The binder, a nanobody, covered a patch of a DUF952 domain-containing protein from Cytophagia that ran from a β-strand near the C-terminus to an N-terminal helix and the loop after it. This surface mixed aromatic and aliphatic side chains with glutamates and accessible backbone groups.

Target sequence: MIYHIVTPEQWAPFEYAPSYKSETFDTETFIHCSTQTQIAGVLERYYGGTANLLLMHIDESRLTSPLLYEPAPNGTELFPHVYGPINSEAIVELGWLKKEGKIL

Starting nanobody: EVQLVESGGGLVQPGGSLTLSCAASGFTISDYFMAWYRQAPGKKRELVAYIFLGSIRDYMKSVKGRFTISRDNAKNSVYLQMNSLRAEDTAVYYCAAGWSSRRYDYWGQGTLVTVSS

All structures and binding effects here were predicted by computation, and none was measured. Residues are numbered sequentially along each chain, without an antibody scheme.

At the start, binder CDR3 lay along the target strand from V92 to W96, CDR1 reached that strand and target K99, and CDR2 met mainly target W11, E15 and Y16. Each trial mutated the running best, initially the starting nanobody.

## Trial 1

I56F/R103H left the score about level and was not kept. F56 still lay against target W11 and E15 and also reached L94, but lacked the backbone hydrogen bond to E15. H103 replaced the salt bridge to target E93 with a hydrogen bond. Gains and losses may have cancelled.

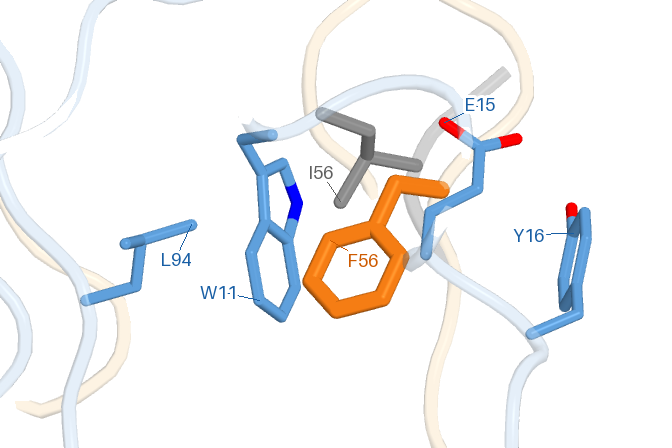
I56F, with the old side chain in gray, the new one in orange, and target W11, E15, Y16 and L94 in blue. The close-ups each come from a single predicted structure, whose polar contacts are dashed; the text goes by what most predictions agree on, which may be fewer bonds.

## Trial 2

F33L/R57V was far inferior by the score, and no reliable binding mode emerged. Binder F33 had covered target L94, G95 and W96, while R57 had made a backbone hydrogen bond to target E15. Leucine may cover a glycine-containing strand less well than a flat ring, although the mutations were not separated.

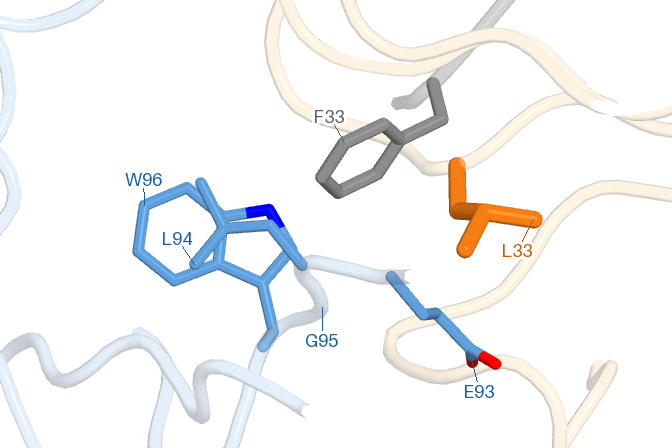
F33L beside target E93, L94, G95 and W96.

## Trial 3

With S101Y, the modelled interaction became much weaker. The serine had hydrogen-bonded to the backbone of target L94 through both its own backbone and its hydroxyl. The mutant could not be placed with confidence, probably because tyrosine was too bulky so close to the strand.

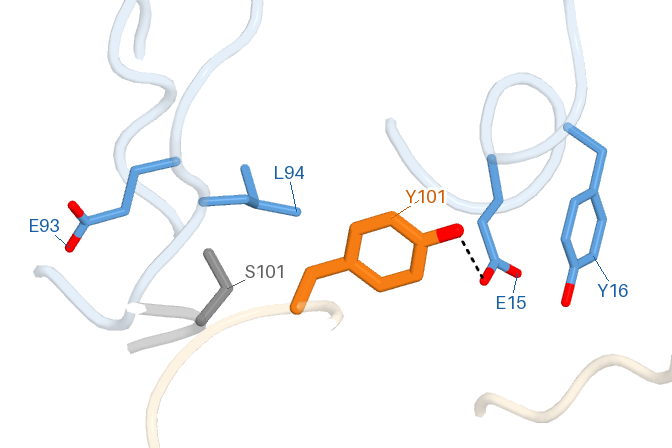
S101Y with target E15, Y16, E93 and L94.

## Trial 4

W99I/S100L scored far below the running best and gave no dependable pose. Binder W99 had paired its backbone with target W96 and rested against W96 and L104, and S100 had hydrogen-bonded to target E93. Losing the broad indole, the hydroxyl or both could account for the result.

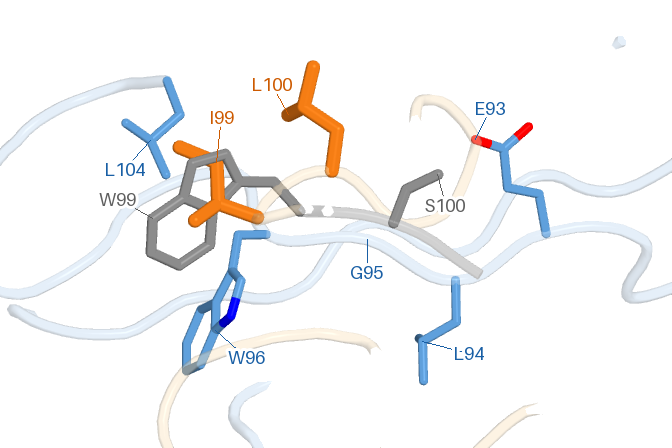
W99I/S100L laid onto the earlier pose, with target E93 to W96 and L104.

## Trial 5

D58R made no appreciable difference to the score and was set aside. The aspartate had no steady target contact, and the arginine only grazed target S88 and I91, as expected of a peripheral position. Binder W99 also lost its packing against target L104.

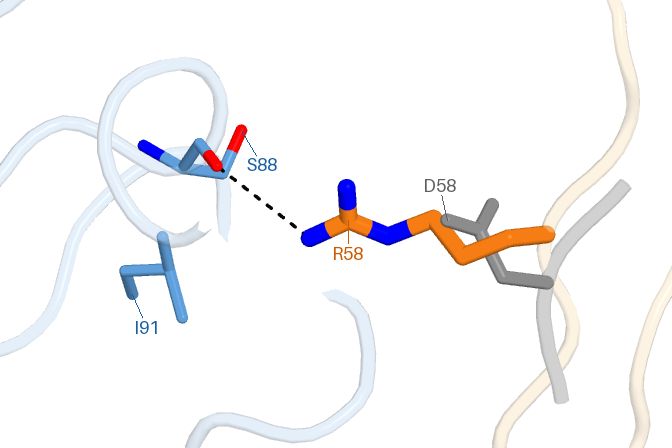
D58R near target S88 and I91.

## Trial 6

R57K/R103G weakened the modelled interaction. K57 lost the backbone hydrogen bond to target E15 and merely brushed Y16, while G103 gave up the salt bridge to target E93. Binder R102 also lost its bond to the backbone of target V92. Any of these polar losses may have contributed.

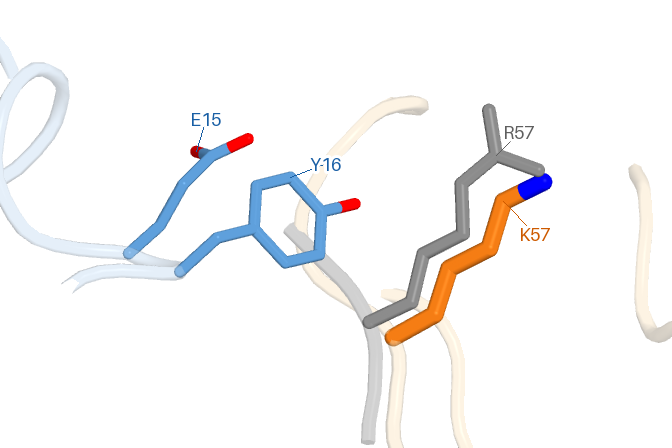
R57K beside target E15 and Y16.

## Trial 7

F33L/R102H proved greatly inferior by the score, and its placement was uncertain. Binder R102 had bonded to the backbone of target V92 and leaned on E93, which the shorter histidine might not reach. F33L was shared with trial 2, casting suspicion on the loss of the ring without isolating it.

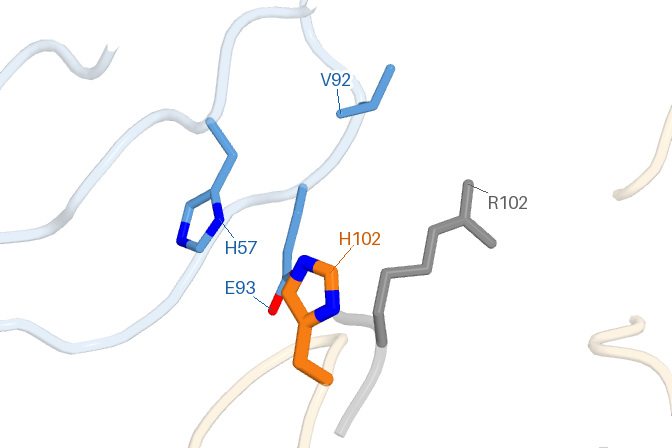
R102H laid onto the earlier pose, with target H57, V92 and E93.

## Trial 8

I56S/D58R was superior by the score and became the running best. S56 gave up packing against target W11 but kept the packing and backbone hydrogen bond with E15, and added a side-chain hydrogen bond to it. R58 only skimmed target S88. Since D58R alone had been neutral, the gain probably came from the serine, a small polar partner suited to a glutamate.

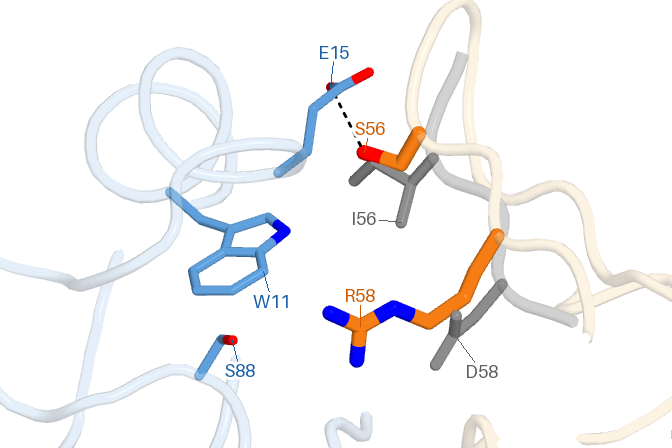
I56S/D58R with target W11, E15 and S88.

## Trial 9

The modelled interaction got weaker with S55D. The backbone hydrogen bond to target Y16 survived, but the serine's bond to target E15 was lost, and the new carboxylate probably repelled that glutamate. New contacts from binder L53 to target W96 and from binder R58 to the E15 backbone did not compensate.

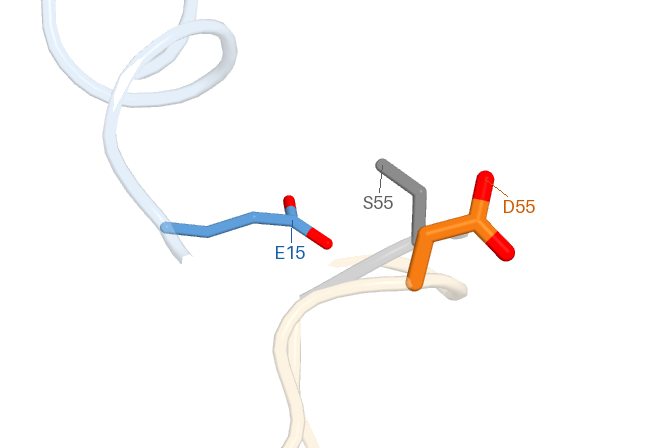
S55D next to target E15.

## Trial 10

By the score, S100L/S101W was far inferior, and no convincing complex was predicted. The mutations removed the hydroxyls that had bonded to target E93 and the L94 backbone. As in trial 3, crowding against the strand was a plausible cause.

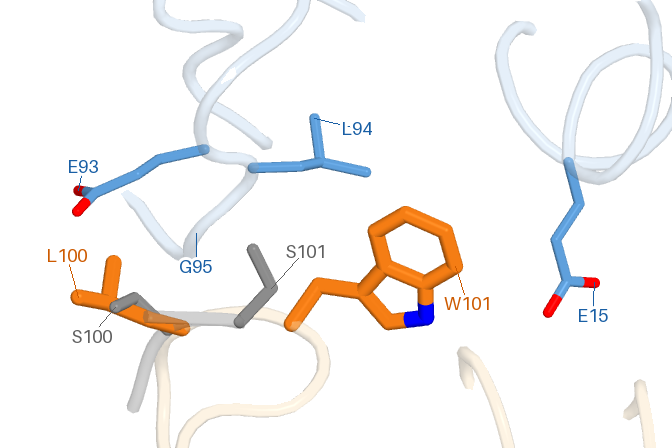
S100L/S101W with target E15, E93, L94 and G95.

## Trial 11

S55G/R57A strengthened the modelled interaction and was carried forward. G55 lost the side-chain bond to target E15 but made backbone hydrogen bonds to both E15 and Y16, while A57 gave up the arginine's packing against Y16. Binder F52 shifted from target L54 and W96 to W11 and E15, and binder L53 settled against W96. The smaller residues may have let CDR2 fit the helix end more closely, although neither could be credited alone.

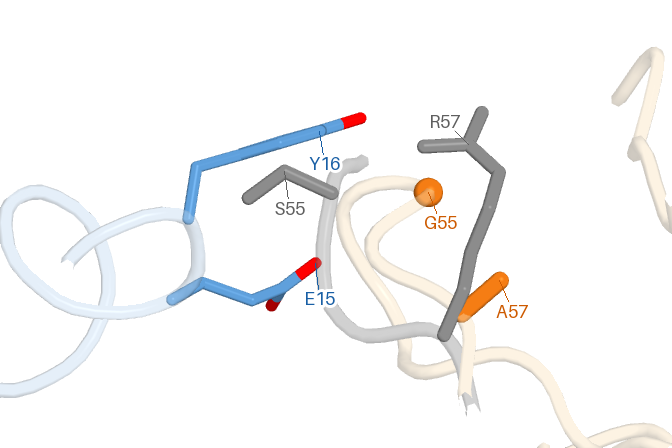
S55G/R57A near target E15 and Y16, with the old binder laid onto the new pose.

## Trial 12

G54D/R58W was far inferior to the new running best by the score and had no trustworthy pose. Binder G54 had made backbone hydrogen bonds to target E15 and Y16, whereas R58 had scarcely touched E15. Added bulk and negative charge at position 54 seemed the likelier cause, though the tryptophan could not be excluded.

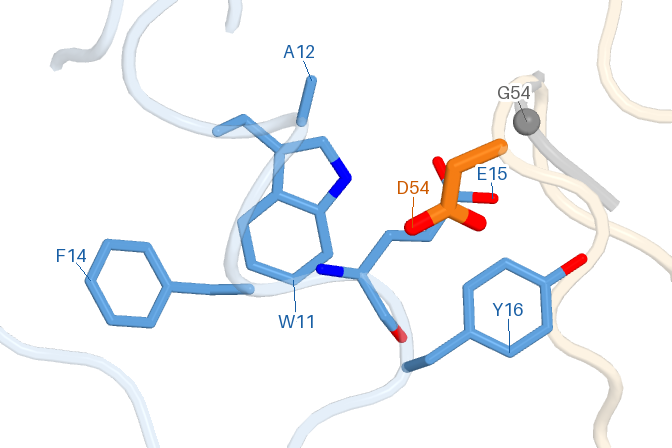
G54D laid onto the earlier pose, with target W11, A12, F14, E15 and Y16.

## Trial 13

S100R made the modelled interaction much weaker, leaving the binding mode unresolved. The serine had packed against target E93 and hydrogen-bonded to it. Arginine offered a complementary charge, so the result suggested that size mattered more here.

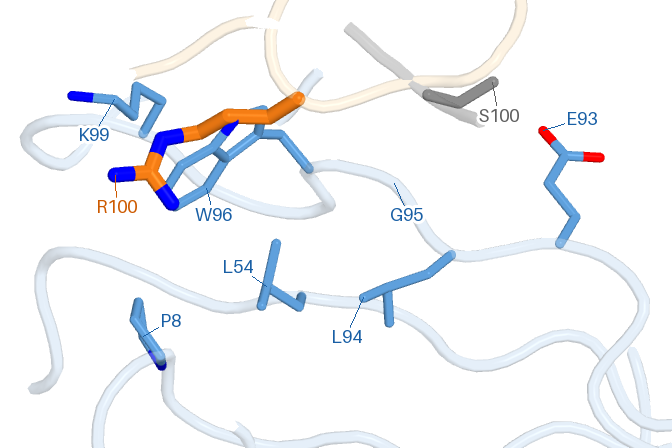
S100R laid onto the earlier pose, with target residues including E93, L94 and W96.

## Trial 14

The score fell steeply with F33M/L53R, and the nanobody could not be positioned reliably. Binder F33 had rested on target L94 and G95, and binder L53 on target W96. A flexible methionine, a charged arginine or both may have disrupted this nonpolar cover.

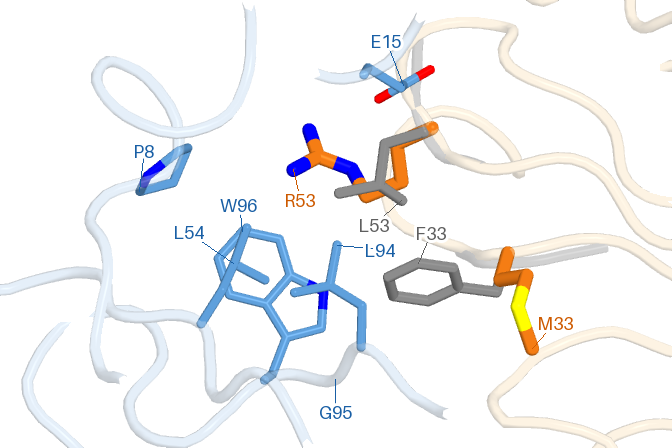
F33M/L53R laid onto the earlier pose, with target residues including L94, G95 and W96.

## Trial 15

F52R/R102Y gave a much weaker modelled interaction with no well-defined pose. Binder F52 had packed against target W11, E15 and L94, a largely nonpolar site that may not suit arginine. R102Y replaced the residue contacting target V92 and E93, so either mutation could have been responsible.

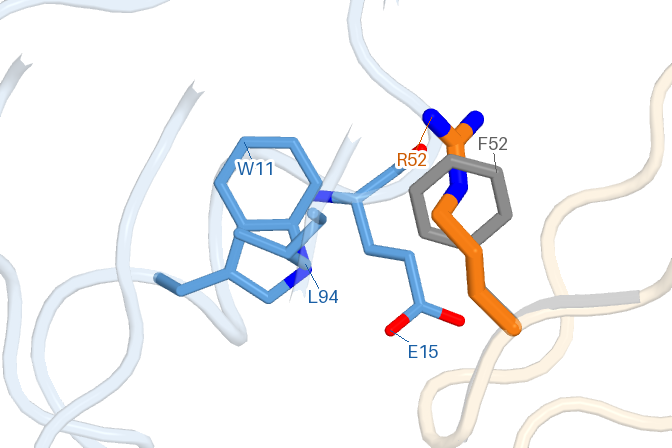
F52R laid onto the earlier pose, with target W11, E15 and L94.

## Trial 16

D31W/S101F was inferior by a wide margin in the score, and its pose was doubtful. D31W removed the charge behind a salt bridge to target K99, and S101F put another ring where serine had bonded to the target L94 backbone. Judging from trial 3, the latter might have sufficed.

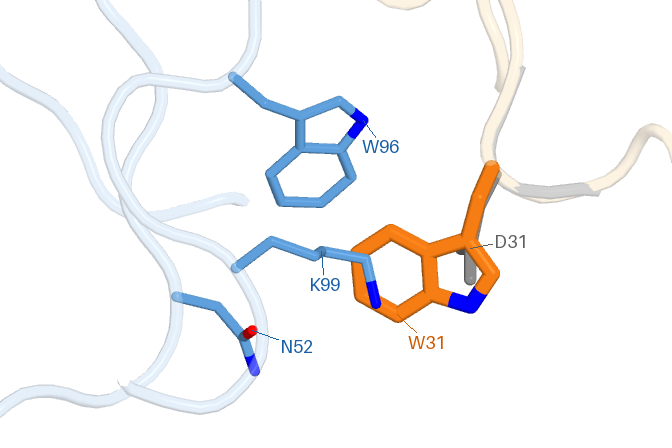
D31W laid onto the earlier pose, with target N52, W96 and K99.

## Trial 17

R102W sharply weakened the modelled interaction. Like arginine, tryptophan bonded to the backbone of target V92 and lay against E93, so the contacts did not explain the drop. Loss of positive charge beside E93 was one possibility.

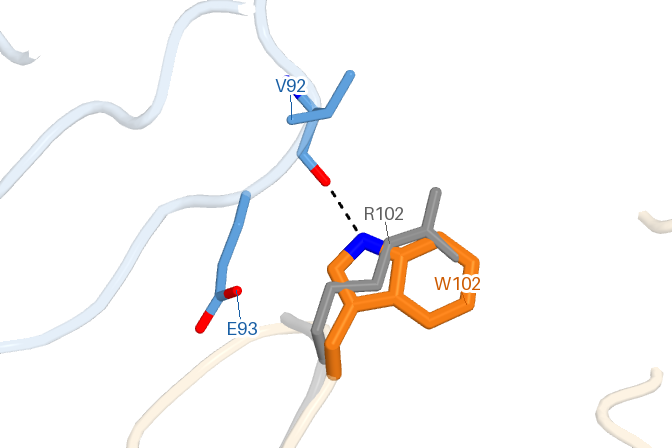
R102W beside target V92 and E93.

## Trial 18

I29F came out superior by the score and was kept. Neither residue made steady contact with the target, leaving the gain unexplained by contacts. The larger side chain may have supported CDR1 from within.

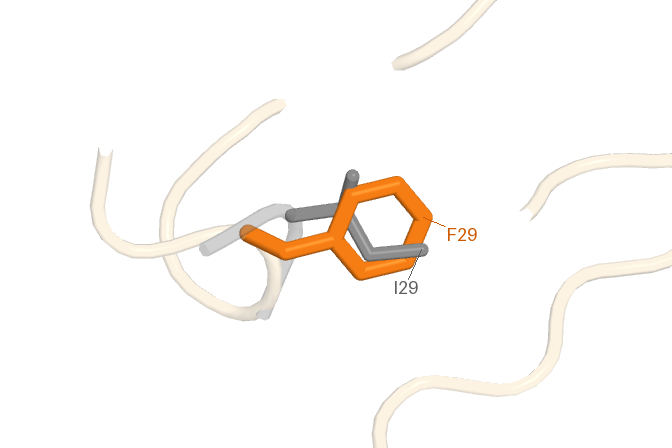
I29F, with no target residue close enough to be drawn.

## Trial 19

With S101T, the modelled interaction was essentially unchanged, and the mutation was not adopted. Threonine preserved both the backbone pairing and the hydroxyl bond with target L94, suggesting room for an extra methyl group.

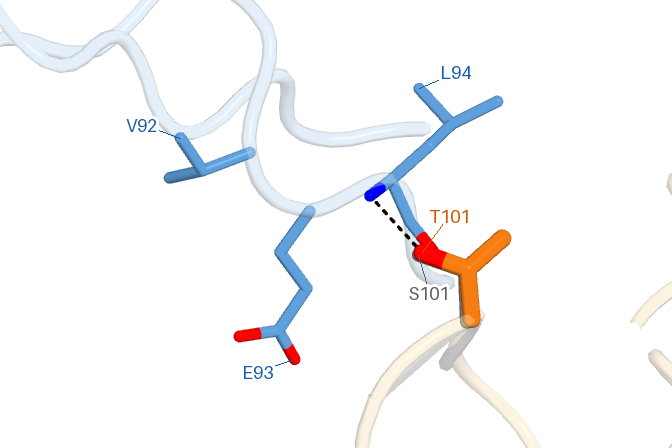
S101T beside target V92, E93 and L94.

## The resulting design and the target's preferences

The best design overall carried I29F/S55G/I56S/R57A/D58R. It was far superior to the start by the score, and its interface was predicted with confidence.

Final sequence: EVQLVESGGGLVQPGGSLTLSCAASGFTFSDYFMAWYRQAPGKKRELVAYIFLGGSARYMKSVKGRFTISRDNAKNSVYLQMNSLRAEDTAVYYCAAGWSSRRYDYWGQGTLVTVSS

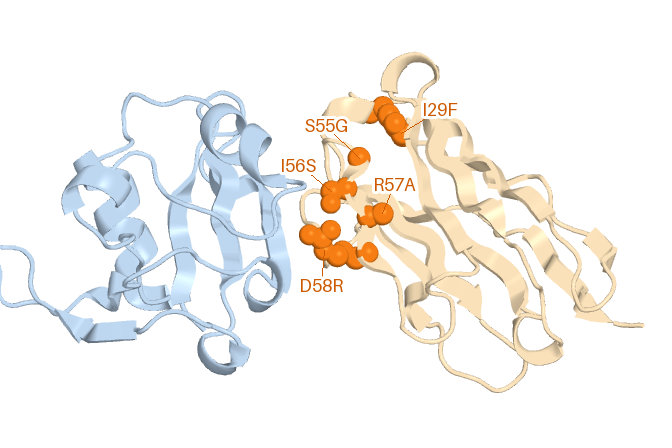
The final complex, with the target in pale blue, the binder in pale orange and side chains that differ from the start as orange spheres.

Along the target strand, the predictions favored backbone pairing through binder W99 and S101, small hydroxyl residues at binder positions 100 and 101, and arginine at 102. Binder R103 formed a salt bridge with target E93, though histidine was tolerated in a double mutant. Binder F33, F52, L53 and W99 supplied nonpolar cover over target L94 to W96, and binder D31 paired with target K99, but these five were changed only alongside other positions.

At target E15 and Y16, the predictions favored a compact CDR2, with binder G54, G55 and S56 bonding largely through their backbones. Away from the interface, they preferred phenylalanine at binder position 29. They disfavored bulky residues at binder positions 100 and 101, tryptophan at 102, and aspartate facing target E15 from position 55 and possibly 54.